User: How does a small helical protein grip a surface where lysines and carboxylates crowd around a few nonpolar side chains? The target is a Ruminiclostridium peptidase M15B and M15C DD-carboxypeptidase VanY/endolysin, and the minibinder has 94 residues.

Target: MPSVKFKYPDEKSVYPKLISAVNALCIAMGKSCTCTSGYRSLEKQKIINAQKLAERKDNYQKPNGAVYNKQGQCIAAEYGKSNHCYCIAMDISDGWFKALTNKEIEKFGLVKPMSYEPWHVQLIEHTGLTLAQKIALKESVLGIKRS

Starting binder: MARRRRRSEYLLSDRELERLIERLLRKRKGKSEREVFKAFRRVYAAYLRIQIREAETPEDKRFLRKQLRDLKKTIKKPFRKYFRKFKGIFGFRR

Backbone model:
């Protein structure tokens, strides 16, 4: 059965309906795919930002975690900005997937919200979520209960 | 109602170490073990400095500063473990 496979098992914490929608797309296409980036923990984001910070002596980091080069260009995102951090996004590296347009995937409830990231997919129903809504989704997927 | 971090949550897990070393090796094919170790140490040091800045208590900051001081010694064994693993794999991949 064609399906999405996760390259990294600790990134499998993705909203189940998103996984199901991508699996339905895989079945329709008769092709499996690889999720190269799923859930992004804070630790993983910090590792990425540490790598960027270490690349050059004059790179710098703001308190929100974002890393900049000396020209002031952002080269690593602030902590908690990416939808990967809330379990509601997947990056799929397969060429056949990257070639699909939003018109072609919308019938599966899927959208690529950024034209410059043809690998990045989310559910249409998650468009425009507030931060509070994203946090609630993350907590639901990870099984975290608020005290 | 903020959740208090355990001290170990500031450090990279074994799986995170493995993944970091794999990424560094992939980007540095043909580099010596020593060169990859230097890159690994540099990145982990940057990570610890971030964690020191963000640590909730002076006690946690002191713990993390000790980890940073002892970094080279602490990371050598895990580095060699994953370097050997991925060097073999990358050799088969070219």
């Amino acid at each position: 059965m064609p399906s999405v496979k996760f390259k990294y098992p600790d990134e499998k914490s993705v909203y189940p309906k998103l996984i199901s929608a991508v699996n339905a797309l895989c079945i329709a296409m008769g092709k499996s795919c690889t999720c190269t980036s799923g859930y992004r923990s804070l630790e993983k984001q910090k590792i990425i930002n540490a790598q960027k910070l270490a690349e050059r002596k004059d790179n710098y980091q703001k308190p929100n975690g974002a890393v900049y080069n000396k020209q002031g260009q952002c080269i690593a995102a602030e902590y908690g900005k990416s939808n990967h951090c809330y379990c509601i996004a997947m990056d799929i590296s397969d060429g056949w997937f990257k070639a699909l347009t939003n018109k072609e995937i919308e019938k599966f409830g899927l959208v690529k919200p950024m034209s410059y990231e043809p690998w990045h997919v989310q559910l249409i129903e998650h468009t425009g979520l507030t931060l509070a809504q994203k946090i609630a989704l993350k907590e639901s997927v990870l099984g975290i209960k608020r005290s | 109602m903020a959740r208090r971090r355990r001290r170990s949550e500031y450090l990279l897990s074994d799986r995170e170490l493995e993944r970091l070393i794999e990424r560094l090796l992939r980007k540095r094919k043909g580099k010596s073990e020593r060169e990859v170790f230097k890159a690994f140490r540099r990145v982990y040091a940057a990570y610890l400095r971030i964690q020191i800045r963000e640590a909730e208590t002076p006690e946690d900051k002191r713990f993390l500063r000790k980890q940073l001081r002892d970094l080279k010694k602490t990371i050598k064994k895990p580095f060699r473990k994953y370097f050997r693993k991925f060097k073999g794999i990358f050799g088969f991949r070219r």

Expert: It has to cover nonpolar surface while accommodating the neighboring charges. Here the binder's first two helices face a target helix, around Lys46 to Ala54, and a target loop, around Lys7 to Glu11. All structures, and all verdicts on whether binding rises, falls or holds, are computed rather than measured. Each mutant alters the binder and is compared with the working design, the best so far.

User: What does Leu24→Val do in helix 1?

Expert: Predicted affinity is lower. Leucine only grazes target Gln51, and shorter valine, a poorer helix former, may lose that touch. The mutant has no reliable modelled pose, so this is inference.

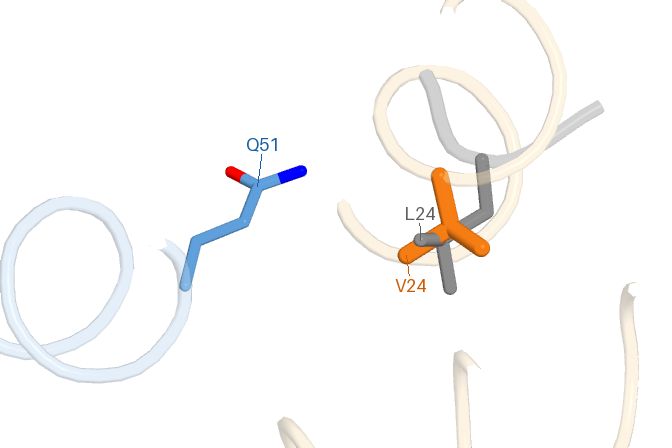
Leu24→Val beside target Gln51, with the old side chain gray, the new one orange and target residues blue. Only one of the repeated predictions is pictured each time, with dashes for its possible hydrogen bonds; the text counts only contacts that most of the models share.

User: And Glu22→Asp, in the same helix?

Expert: This mutant has lower predicted affinity. Glu22 just brushes target Tyr8, and aspartate's placement is uncertain, so the contacts explain little.

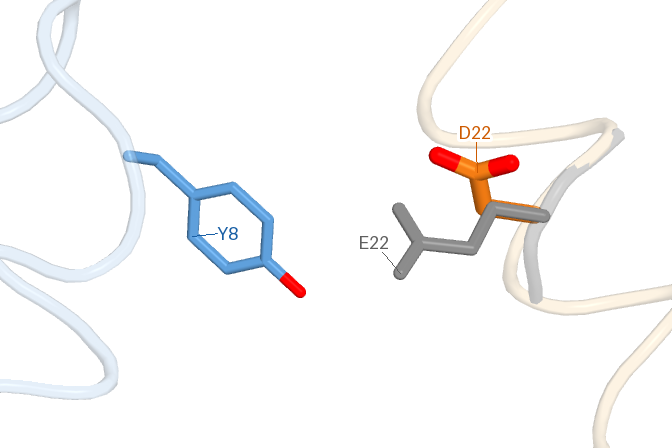
Glu22→Asp overlaid on the working design's pose, near target Tyr8.

User: What about Arg19→Glu + Ile21→Ala?

Expert: Predicted affinity drops. Arg19 rests on target Tyr8 and forms salt bridges with target Asp10 and Glu11, which glutamate would probably repel. Ile21 has no steady target contact but could support the fold. No dependable pose emerges.

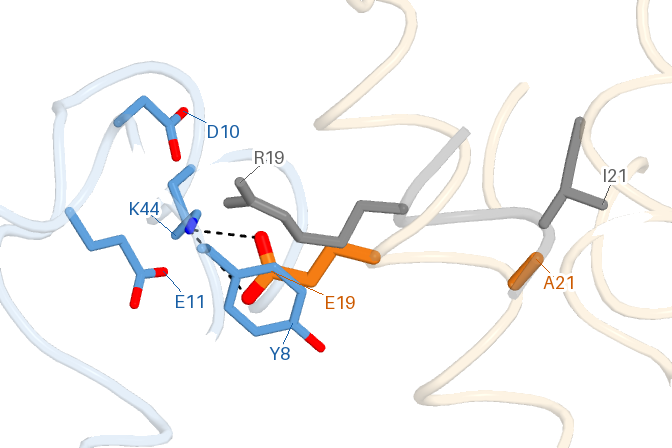
Arg19→Glu + Ile21→Ala with target Tyr8, Asp10, Glu11 and Lys44.

User: How does Arg15→Glu + Glu22→Asp fare?

Expert: It is lower in predicted affinity, with an unresolved pose. Arg15 lies against target Asp10, where another carboxylate could be unwelcome, but Asp22 alone already lowers the prediction.

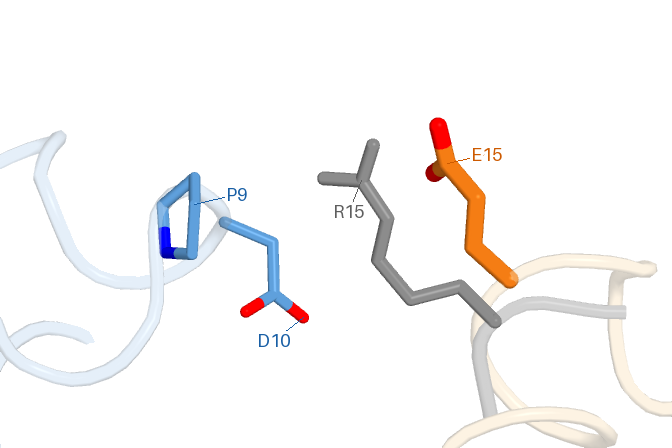
Arg15→Glu near target Pro9 and Asp10.

User: What follows from Met1→Thr + Leu20→His?

Expert: Predicted affinity is far lower. Met1 has no lasting target contact, whereas Leu20 sits against target Gln51. Polar histidine may fit poorly there, though it is neither tested alone nor confidently placed.

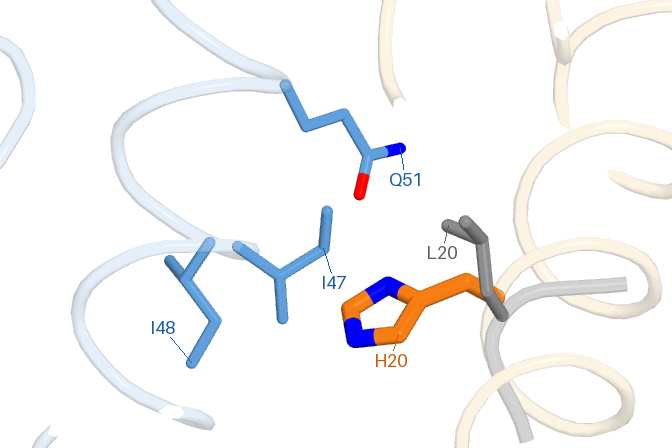
Leu20→His with target Ile47, Ile48 and Gln51.

User: And Arg26→Tyr in helix 1?

Expert: The prediction is for lower affinity. Arg26 is close to target Lys7, so removing its charge might be expected to help. The contacts don't explain the loss, and the new pose is uncertain.

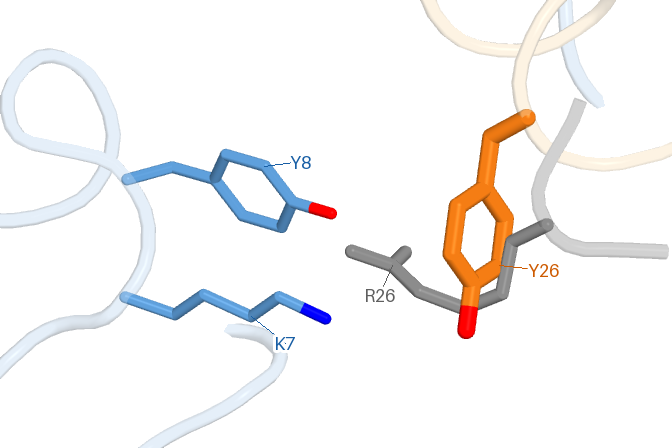
Arg26→Tyr near target Lys7 and Tyr8.

User: What does Leu12→Phe + Glu54→Ile give?

Expert: Much lower predicted affinity, and no trustworthy pose. Leu12, in a loop, touches target Ile47, where a rigid ring may fit badly. In helix 2, isoleucine cannot replace Glu54's salt bridge to target Lys46. Either could matter.

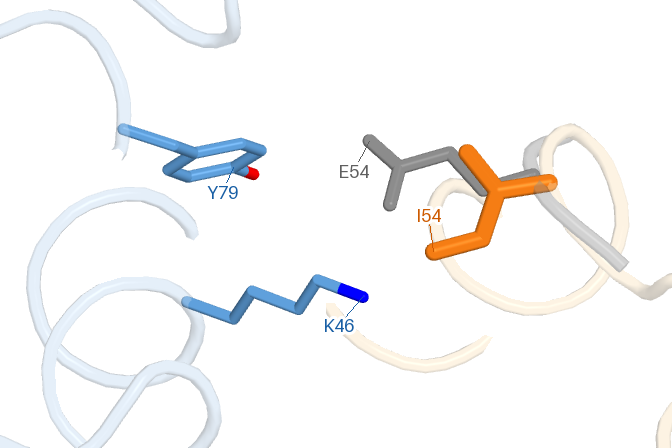
Glu54→Ile overlaid on the working design's pose, near target Lys46 and Tyr79.

User: And Leu20→Tyr + Glu54→Leu?

Expert: Predicted affinity falls, and the pose is unsettled. Tyrosine adds bulk where Leu20 meets target Gln51, and the bridge to target Lys46 again loses its carboxylate. Both mutants lacking Glu54 suggest it is useful, though neither isolates it.

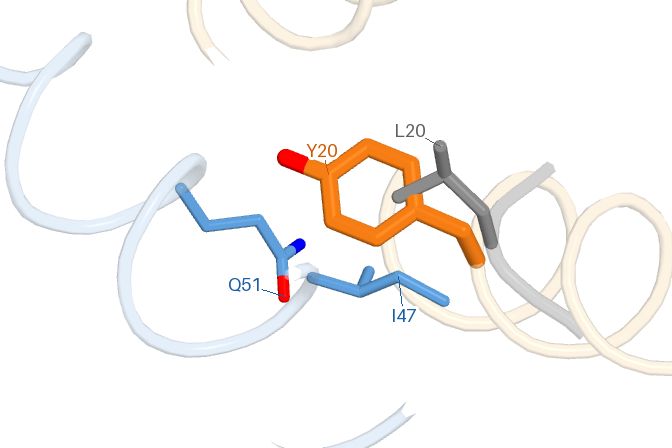
Leu20→Tyr overlaid on the working design's pose, beside target Ile47 and Gln51.

User: What about Tyr47→Trp + Gln51→Lys in helix 2?

Expert: These give lower predicted affinity. Binder Tyr47 lies across target Lys46 and Ile47, and binder Gln51 hydrogen-bonds to that lysine. A larger ring may misfit and a new positive charge may repel, but no reliable pose confirms either.

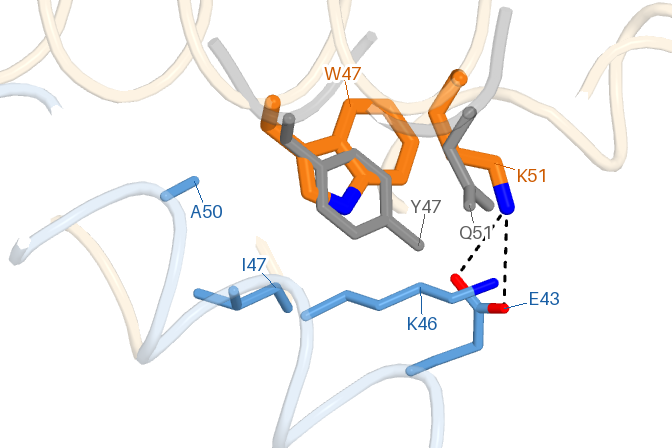
Tyr47→Trp + Gln51→Lys with target Glu43, Lys46, Ile47 and Ala50.

User: How about Arg15→Ile + Arg42→Val?

Expert: Predicted affinity is sharply lower. Arg15 leans on target Asp10, while Arg42, in helix 2, skims target Ala54. Beta-branched replacements shorten their reach and might weaken both helices, although the mutant cannot be placed with confidence.

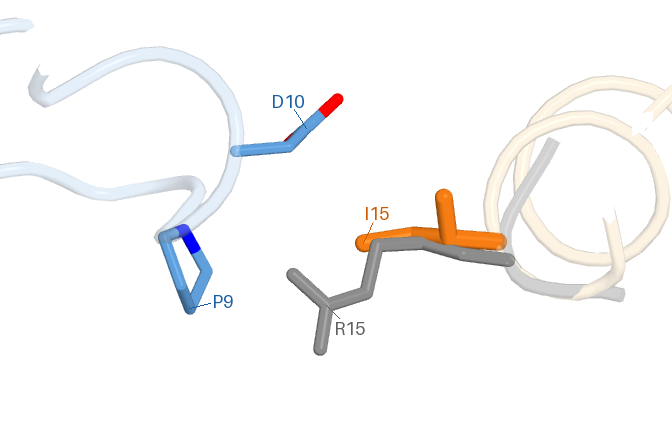
Arg15→Ile beside target Pro9 and Asp10.

User: What happens with Arg5→Lys + Ala39→Phe?

Expert: Predicted affinity is far higher, and this becomes the working design. Loop residue 5 remains a positive charge near target Lys46. In helix 2, Ala39 has no steady contact, but phenylalanine reaches target Ala54 and Glu55. Covering that surface plausibly drives the gain, though the pair is not separated.

Elsewhere, binder Leu24 replaces Leu20 against target Gln51, Arg42 settles onto target Ala54, and binder Lys27 approaches the like charge of target Lys52.

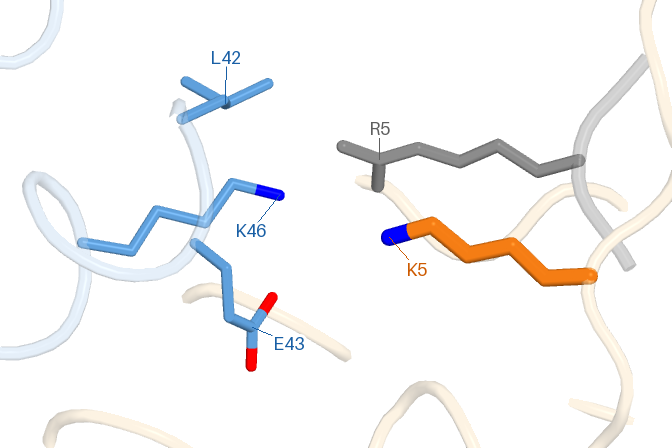
Arg5→Lys near target Leu42, Glu43 and Lys46.

User: And Glu16→Asp + Phe86→Tyr?

Expert: Predicted affinity is about the same, so neither is kept. In helix 1, aspartate touches target Ile47 just as glutamate does. Position 86, in helix 3, makes no steady target contact with either ring.

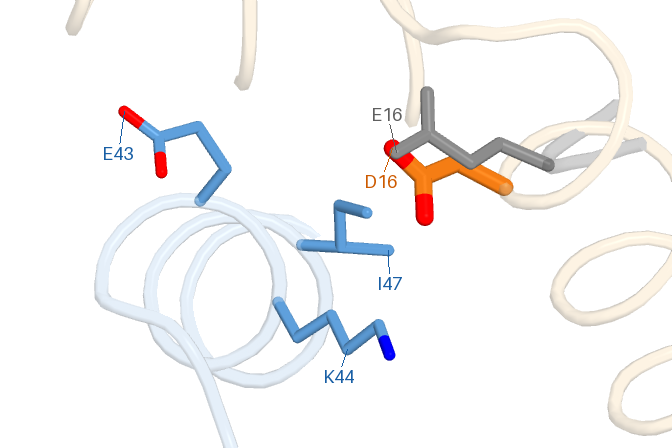
Glu16→Asp with target Glu43, Lys44 and Ile47.

User: What does Phe39→Gln + Val43→Phe do?

Expert: It leaves predicted affinity far lower, without a credible pose. Glutamine gives up the ring on target Ala54 and Glu55. Val43 nestles against target Ala50 and Gln51, where phenylalanine may be too large.

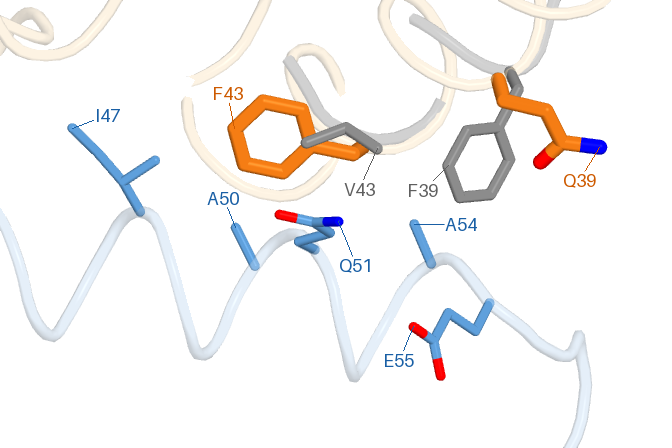
Phe39→Gln + Val43→Phe overlaid on the working design's pose, with target Ala50, Gln51, Ala54 and Glu55.

User: What about Glu16→Asp + Arg19→Gln?

Expert: Predicted affinity is higher, and both are carried forward. Asp16 stays against target Ile47. Arg19 bridges to target Asp10 but sits near positive target Lys44; glutamine hydrogen-bonds to both and still rests on target Tyr8. A neutral amide seems suited to lying between opposite charges. Since Asp16 shows no benefit in its earlier pairing, Gln19 is the likelier contributor.

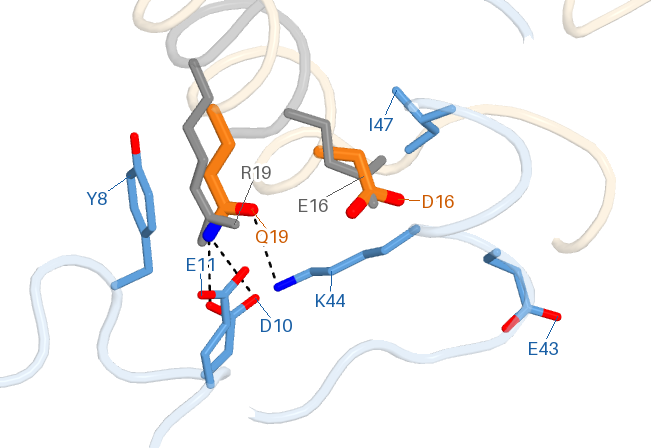
Glu16→Asp + Arg19→Gln with target Tyr8, Asp10, Lys44 and Ile47.

User: And Leu12→Met?

Expert: This single substitution gives higher predicted affinity and joins the working design. Both side chains contact target Ile47, so no new partner explains the gain. Flexible, unbranched methionine may simply fit more closely.

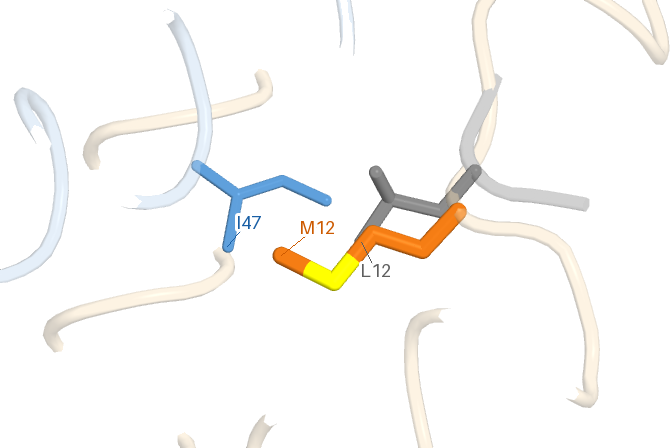
Leu12→Met beside target Ile47.

User: How does Glu22→Asp behave in this background?

Expert: Predicted affinity is essentially unchanged, and Glu22 stays. It now has a salt bridge to target Lys7 and a hydrogen bond to target Tyr8, while aspartate merely brushes the tyrosine. Losing these costs surprisingly little, and the different result in the starting design suggests that context matters.

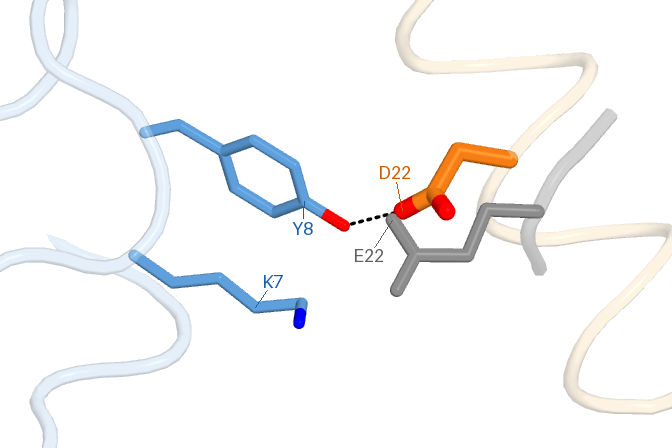
Glu22→Asp near target Lys7 and Tyr8.

User: What about Arg15→Lys + Arg26→His?

Expert: Predicted affinity holds roughly level, so the pair is not adopted. Neither new residue contacts the target steadily. Losing the touch on target Asp10 might be offset by less repulsion from target Lys7, or both may matter little.

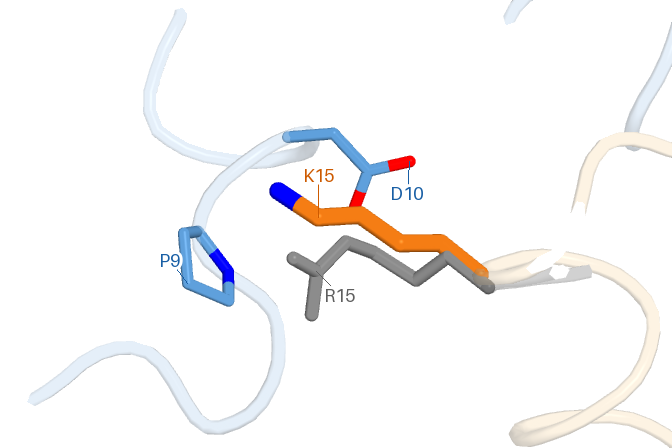
Arg15→Lys beside target Pro9 and Asp10.

User: And Phe39→Trp + Tyr47→Lys?

Expert: Predicted affinity is much lower, with no dependable pose. Phe39 now covers target Gln51, Ala54 and Glu55, where tryptophan may be oversized. Lysine removes the ring lying on target Lys46 and Ile47 and could repel Lys46. Their shares of the loss are unknown.

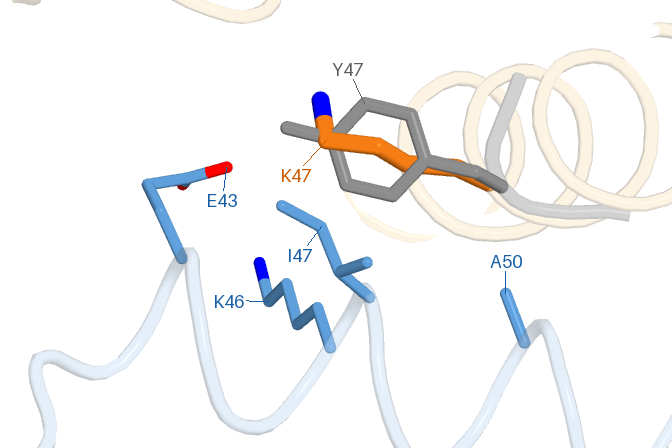
Tyr47→Lys with target Glu43, Lys46, Ile47 and Ala50.

User: Which design is best overall, and what does this target want?

Expert: The best carries Arg5→Lys + Leu12→Met + Glu16→Asp + Arg19→Gln + Ala39→Phe. Its predicted affinity is far higher than the starting binder's, and its interface is confidently modelled.

Final binder: MARRKRRSEYLMSDRDLEQLIERLLRKRKGKSEREVFKFFRRVYAAYLRIQIREAETPEDKRFLRKQLRDLKKTIKKPFRKYFRKFKGIFGFRR

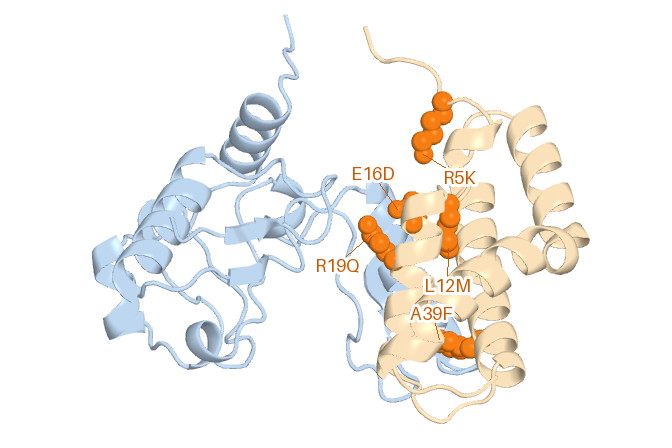
The final complex, with the target pale blue, the binder pale orange and side chains that differ from the start as orange spheres.

The predictions favor well-fitted nonpolar cover along the target helix. Binder Phe39 spans target Gln51, Ala54 and Glu55, with Leu24 and compact Val43 also on target Gln51. Flexible Met12, Leu20 and aromatic Tyr47 surround target Ile47, while binder Ala46 and Ile50 meet target Ala50.

They also favor matched polar partners. Target Lys46 takes a carboxylate from binder Glu54 and an amide from binder Gln51. Binder Lys5 pairs with target Glu43, Glu22 with target Lys7, and Arg53 with target Gln61, though not every such contact is shown to be necessary. Neutral Gln19 suits the mixed charges around target Lys44 and Asp10.

The predictions argue against shortening binder Leu24 and, less certainly because the evidence comes from paired substitutions, against acids at binder positions 15 and 19, lysines at 47 and 51, nonpolar replacements for Glu54, and larger rings at 12, 20, 39, 43 or 47 than the best design carries, including any ring where it has an aliphatic side chain.